Student: How does a binder grip a surface where exposed hydrophobic and aromatic side chains lie among charges and hydrogen-bonding groups? That is the problem posed by this site on an archaeal tRNA (cytidine(56)-2'-O)-methyltransferase.

The target is: MRIEVLRLGHRFARDKRISTHLGLVSRAFGADKLVMDVHDPHVEDSIQQVVSEWGGSFTVSSTIDWRKYIRDFDGDSIHLTMYGININKAPELALSGNRDKLVVLGGKKVPSEVYQLADYNIAVGNQPHSEVAALAVYLDRLYKGLELDKEFGGGKKIIPQEHGKRVEG

The starting nanobody is: QVQLVESGGGLVQPGGSLRLSCAASGSISSMLRVGWYRQAPGEQRESVASMKRNGRTNYADSVKGRFTISRDNAKNTVALQMNSLKPEDTAVYYCHAYSVRGESASLYWGQGTQVTVSS

Co-folded model of the target and the binder:
């Protein structure tokens, strides 16, 4: 199963941190790719630096036609929105590992057309909160926690400690 | 809303065929996805077959090549042709639809129809 994350509505002046965090969470929680609807080399370089230091095959890119990207994706498109169907009531296909997933995110200013284009509109709770949290919970539900055991094979590695910090490499 | 009513369930011998039908009280041509789920006793409800508005289909691996989903937009019906039935196909079968109007999403479920495959 391949998982891509599409973040809509990125703003150069306001969204560098959140788009970077979405990339890092995507990688850490088992997704394969972040796609943004605009090209922001600062965000892309920040994420790529983490991949080069900590390992894995995660990629980041952009698209000029996000409508076509959603429409043409060979798999299920899942729009994460607080207005969606509660994840605990979601149809099995939205949480099944049998098809590739495109997880579509965006702030409250995403075009309402996204609701029609996506195969499902899913709420990680029907309450306002962070899209980063929504992504993490959705990915963890999809992978049933197993993504948190993934080894990345990078030059740097955390050695778990009961007390303190230990990094090798 | 939309009401979904299943029909066509029953008792059939292994290797037999059944055709399930689901009548909708509203237009199915505007539904983003229609389909069939099933639930055996003590099991969770699982997807069997579904069809997107654009006609693309998805089938559970256990039914591929044996089951075919179809729809008739003029009659507002969804059908499931079930061939080469096995005892493992015994379940209550539910019609399902997913719609979005603006930013409001709705799930619809039928009452279910029993399918029993036994010798």
């Amino acid at each position: 199963m391949r998982i891509e994350v599409l973040r809509l509505g990125h703003r150069f002046a306001r969204d560098k941190r959140i788009s970077t965090h979405l990339g890092l969470v995507s990688r850490a929680f088992g997704a394969d790719k972040l796609v943004m609807d605009v090209h922001d080399p600062h965000v892309e370089d920040s994420i790529q630096q983490v991949v080069s230091e900590w390992g894995g095959s995660f990629t980041v890119s952009s698209t000029i036609d996000w409508r076509k990207y959603i429409r043409d994706f060979d798999g299920d498109s899942i729009h994460l929105t607080m207005y969606g169907i509660n994840i605990n009531k979601a149809p099995e296909l939205a949480l099944s590992g049998n098809r590739d997933k495109l997880v579509v995110l965006g702030g409250k200013k995403v075009p309402s057309e996204v609701y029609q284009l996506a195969d499902y509109n899913i709420a990680v709770g029907n309450q306002p909160h962070s899209e980063v949290a929504a992504l993490a919970v959705y990915l963890d539900r999809l992978y049933k926690g197993l993504e948190l055991d993934k080894e990345f094979g990078g030059g740097k590695k955390i050695i778990p400690q009961e007390h303190g910090k230990r990094v090798e490499g | 809303q939309v009401q979904l009513v299943e029909s066509g369930g029953g008792l059939v011998q292994p290797g037999g065929s059944l055709r399930l039908s689901c009548a909708a009280s509203g237009s199915i041509s505007s539904m983003l996805r229609v389909g069939w789920y099933r639930q055996a006793p003590g099991e969770q409800r699982e997807s069997v077959a579904s069809m997107k508005r654009n006609g693309r289909t998805n089938y559970a691996d256990s039914v591929k090549g044996r089951f075919t989903i179809s729809r008739d937009n003029a009659k507002n019906t969804v059908a499931l042709q079930m061939n080469s039935l096995k005892p493992e196909d015994t379940a209550v079968y539910y019609c399902h639809a997913y719609s979005v109007r603006g930013e409001s999403a709705s799930l619809y479920w039928g009452q279910g129809t029993q399918v029993t495959v036994s010798s």

Tutor: It has to cover the nonpolar patches while supplying partners for any polar groups it buries. All structures and outcomes here are computed, not measured. Numbering runs sequentially along each chain, without an antibody scheme, and each mutant is compared with the reference, the best design so far.

Student: What does R33Y in the nanobody's CDR1 do?

Tutor: It ranks far worse. Binder R33 forms salt bridges with target D76 and D119, and both lies against and hydrogen-bonds to target Y120. The mutant has no reliable placement, plausibly because tyrosine cannot supply the charge those aspartates favor.

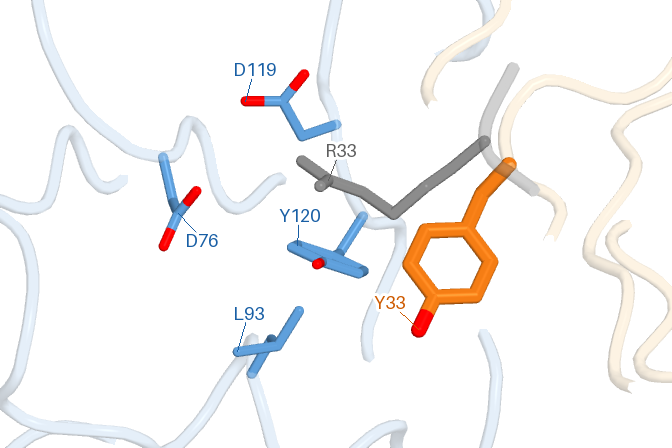
R33Y near target D76, L93, D119 and Y120, with the old side chain gray, the new one orange and target residues blue. Throughout, dashed lines are the polar contacts of just the one model drawn; the text follows the consensus of the predictions, so the two can differ.

Student: What about E103L with L107S, both in CDR3?

Tutor: Predicted affinity falls sharply, and the binding mode becomes uncertain. Binder E103 rests on target S112 and Y115, while L107 covers target I85 and P91. Serine would shrink that hydrophobic cover, but either mutation could be responsible.

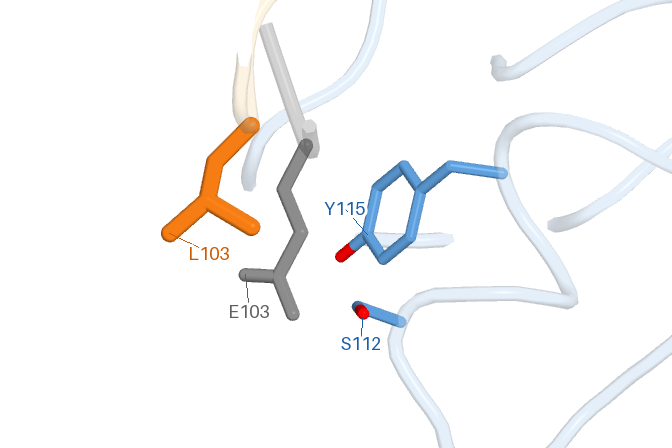
E103L beside target S112 and Y115, with the mutant overlaid on the reference's pose.

Student: And L32K in CDR1?

Tutor: It ranks about the same. Leucine only grazes target Y115, Q116 and A118. Lysine hydrogen-bonds to the backbone of Q116 and A118 and lies against D119. The cost of taking its charge out of water may offset those bonds.

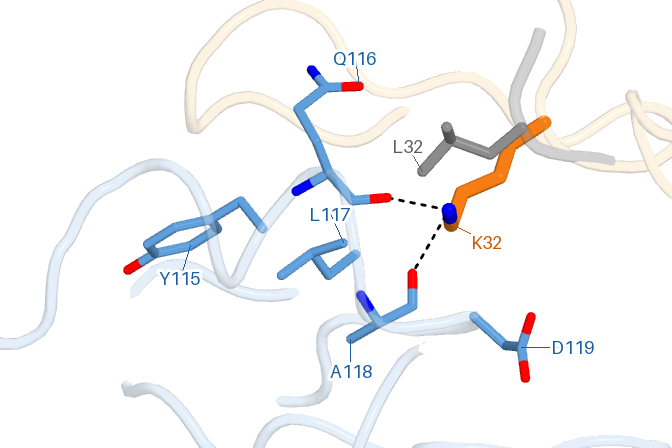
L32K beside target Y115, Q116, L117, A118 and D119.

Student: Does reversing a CDR3 charge with R101E matter?

Tutor: Predicted affinity is essentially unchanged. Arginine and glutamate both just brush target Q116, which suggests a peripheral position that accepts either charge.

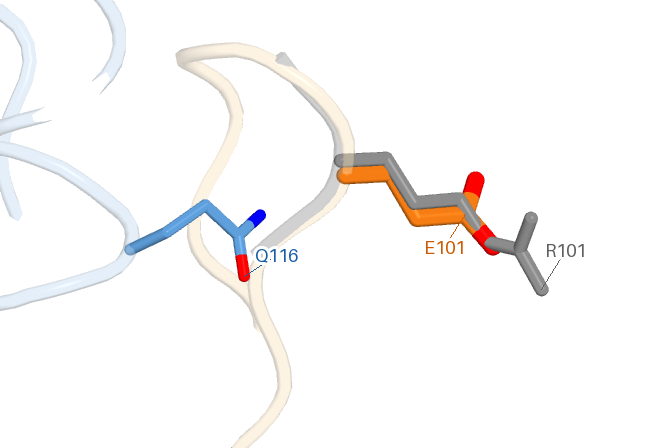
R101E near target Q116.

Student: How does Y98I in CDR3 fare?

Tutor: It is a much poorer predicted binder, with no dependable pose. Binder Y98 sits against target Y120 and hydrogen-bonds to N121, including its backbone. Isoleucine has neither the ring nor the hydroxyl, so it probably cannot serve this partly aromatic, partly polar strand.

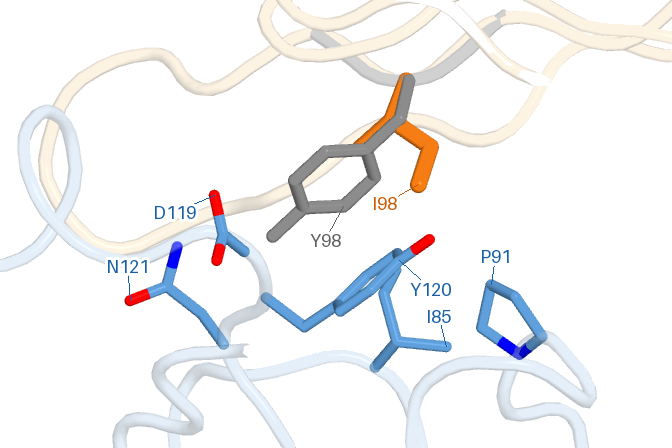
Y98I overlaid on the reference's pose, among target I85, P91, D119, Y120 and N121.

Student: Suppose R53L in CDR2 comes with L107R?

Tutor: That mutant ranks far lower and cannot be placed with confidence. Binder R53 has only a glancing contact with target Q116, whereas L107 rests on I85 and P91. A charge on that nonpolar patch seems the likelier problem, though the pair doesn't isolate it.

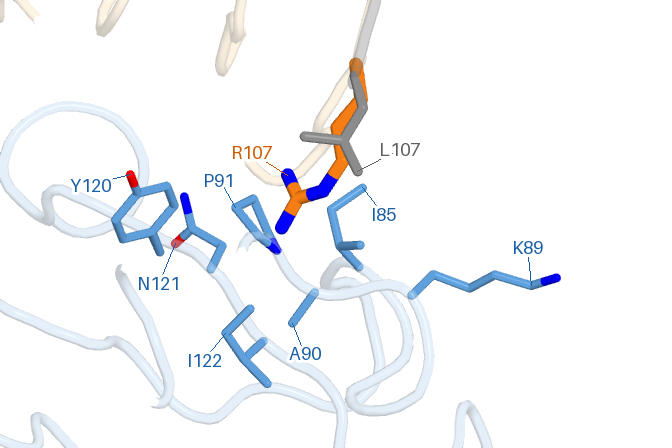
L107R overlaid on the reference's pose, near target I85, K89, A90, P91, Y120, N121 and I122.

Student: What happens with R33F?

Tutor: It is predicted to destabilize the complex greatly, leaving the pose unresolved. Phenylalanine can replace neither the salt bridges to target D76 and D119 nor the hydrogen bond to Y120. As with tyrosine, a ring appears to be no substitute for arginine's charged end.

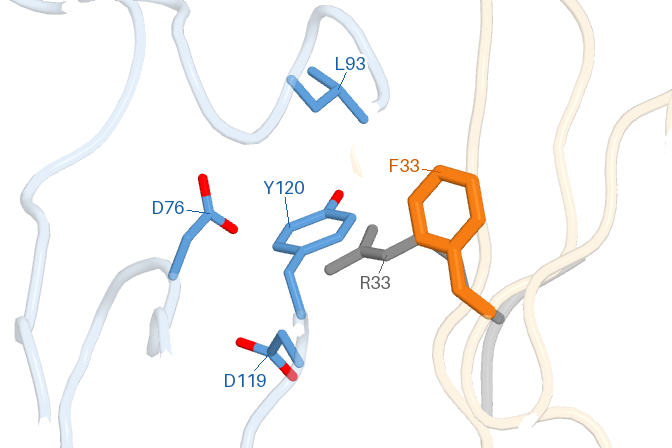
R33F near target D76, L93, D119 and Y120.

Student: And G102V with L107G in CDR3?

Tutor: Together they rank far worse, with no clear binding mode. Binder G102 skims target S112, Y115 and Q116, and valine might crowd them or restrict the loop. Glycine at 107 leaves no side chain to cover target I85 and P91. The effects can't be separated.

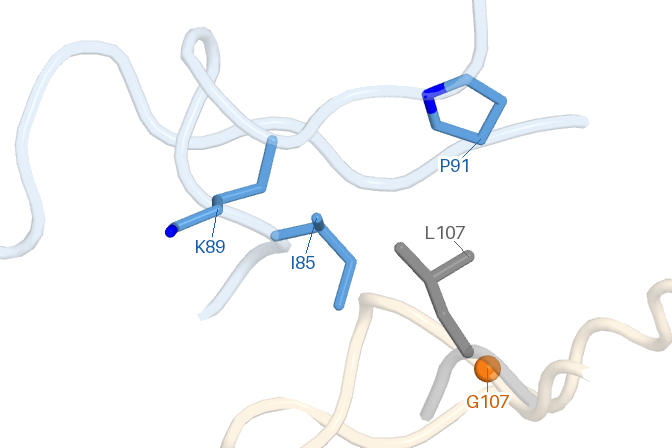
L107G overlaid on the reference's pose, near target I85, K89 and P91.

Student: What does S50T in CDR2 do?

Tutor: It ranks better and becomes the reference. Both residues make only light contact with target L93, so the direct contact explains little. Elsewhere, binder Y37 comes to rest on target P91, and binder K52 no longer sits near the like charge of target R99. The added methyl may subtly change how the nanobody is seated.

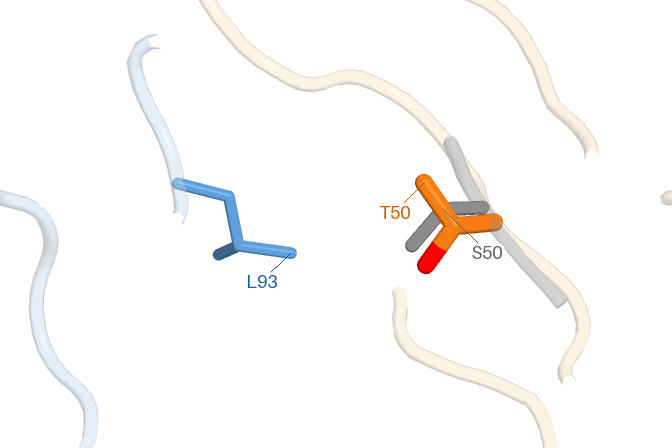
S50T beside target L93.

Student: With T50 in place, what about R33Y plus L107P?

Tutor: Predicted affinity drops steeply, and no trustworthy pose emerges. Binder R33 here leans on target L93 as well as engaging D76, D119 and Y120, while L107 still covers I85 and P91. R33Y alone already ranks far lower in the starting design, so proline's share is unknown.

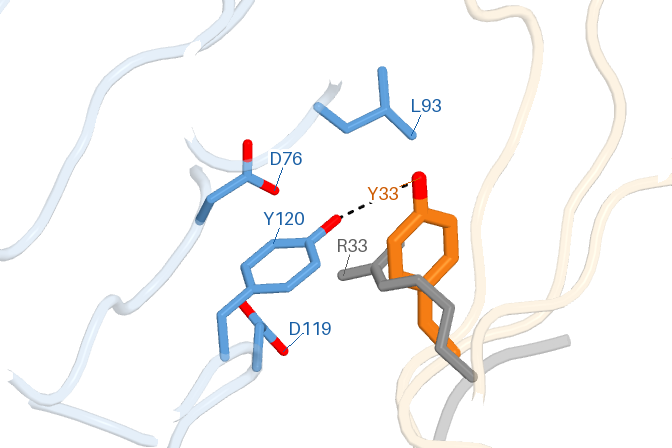
R33Y among target D76, L93, D119 and Y120.

Student: How about L32I?

Tutor: It is a poorer predicted binder. Leucine in this reference lies against target Q116, and so does isoleucine, so the contacts don't explain the drop. Branching closer to the backbone might suit CDR1 less well.

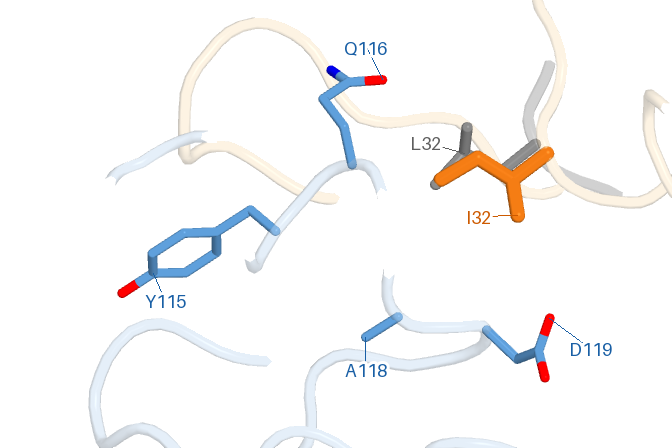
L32I near target Y115, Q116, A118 and D119.

Student: What if L32K and R101E are combined?

Tutor: Predicted affinity rises, and this mutant is the new reference. Binder K32 trades leucine's contact with target Q116 for hydrogen bonds to the backbone of Q116 and A118, plus contact with D119. Lysine plausibly suits the carbonyls at this helix end. Binder E101 stays at the fringe of Q116, and binder R53 loses a hydrogen bond to that residue. Each mutation alone is neutral in the starting design, so the gain may depend on the pairing or on T50.

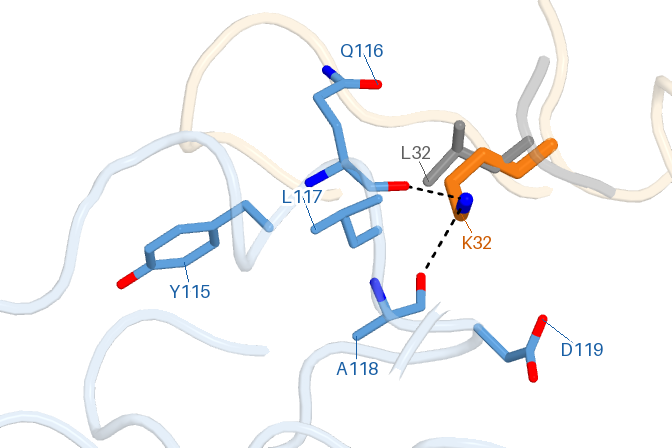
L32K next to target Y115, Q116, L117, A118 and D119.

Student: What does V100R in CDR3 do?

Tutor: It ranks much lower, and its placement is uncertain. Binder V100 nestles against target Y115 and Q116, with its backbone hydrogen-bonded to Q116. A long, charged arginine probably fits poorly there and may displace that backbone.

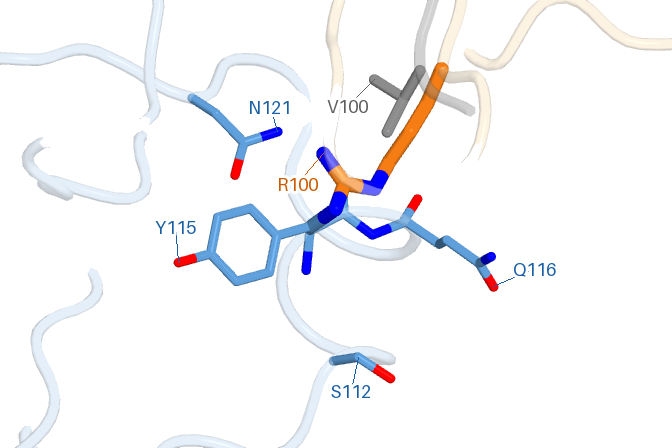
V100R near target S112, Y115, Q116 and N121.

Student: And T50I?

Tutor: It is predicted to destabilize the complex substantially. Isoleucine makes fuller contact with target L93 than threonine does. However, binder R33 leaves L93 and presses on target D119 and Y120, and binder H96 loses contact with target P91. The extra bulk or the missing hydroxyl may unsettle the neighbors, so more local contact need not help.

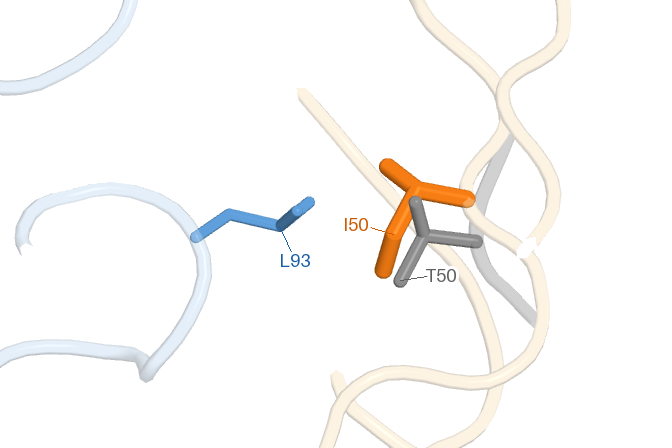
T50I beside target L93.

Student: What about T50S together with L107P?

Tutor: This is a far poorer predicted binder, without a credible pose. Serine undoes the earlier gain near target L93, but the starting design holds a pose with S50. That points toward proline, which could distort CDR3 and uncover target I85 and P91, though it is never tested alone.

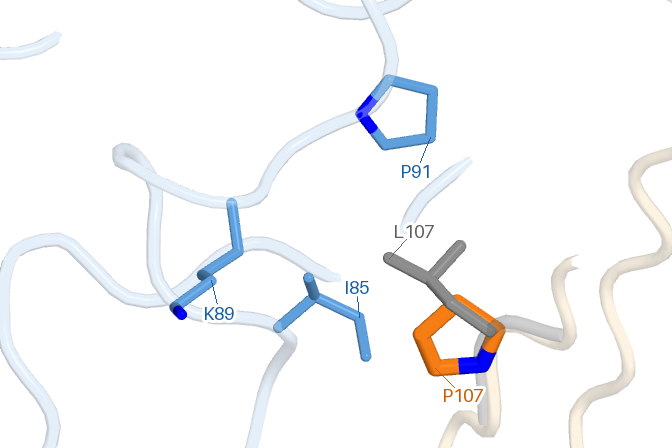
L107P overlaid on the reference's pose, near target I85, K89 and P91.

Student: How does N58L in CDR2 fare?

Tutor: It ranks higher and is carried forward. Asparagine hardly reaches target L93 and R99, whereas leucine settles against both. It probably extends the hydrophobic contact over L93 and the aliphatic stretch of R99.

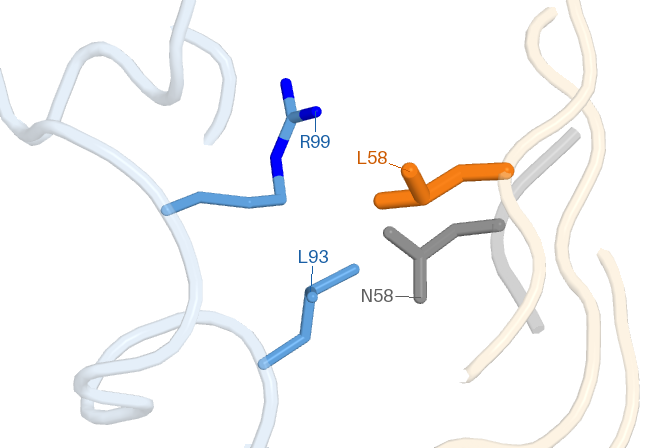
N58L beside target L93 and R99.

Student: Which design is best overall?

Tutor: That last mutant, carrying L32K, S50T, N58L and R101E. It ranks far better than the start, and its interface is predicted with confidence.

Its sequence is: QVQLVESGGGLVQPGGSLRLSCAASGSISSMKRVGWYRQAPGEQRESVATMKRNGRTLYADSVKGRFTISRDNAKNTVALQMNSLKPEDTAVYYCHAYSVEGESASLYWGQGTQVTVSS

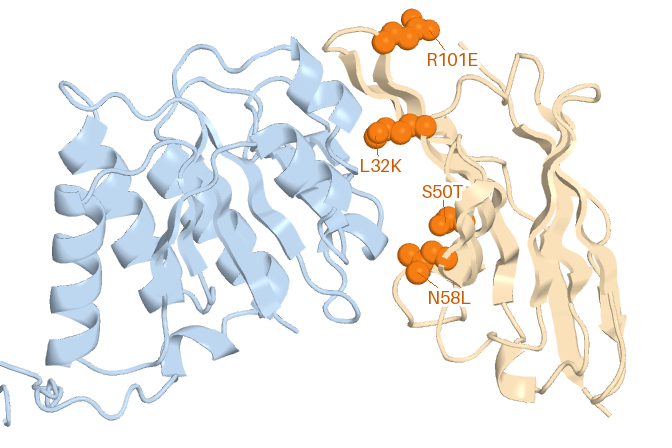
The whole final complex, with the target pale blue, the binder pale orange and side chains that differ from the start as orange spheres.

Student: So what does this target want from a binder?

Tutor: The predictions favor positive charge around target D119. Binder R33 and K52 form salt bridges to it, R33 also hydrogen-bonds to Y120, and K32 reaches the nearby backbone. In CDR3, they favor tyrosine at 98 for target Y120 and N121, and compact valine at 100 for Y115 and Q116.

Binder A105 and L107 provide nonpolar cover for target I85 and P91, and E103 rests on S112 and Y115, though none is tested singly. Around target L93, modest threonine at 50 and leucine at 58 are preferred, while binder Y37, E46, S47 and H96 line the stretch from P91 to L93. Position 101 tolerates either charge.

The predictions argue against aromatic rings at 33, isoleucine at 32, 50 or 98, and arginine at 100. Replacing L107 also looks risky, since every double mutant that does so ranks far worse.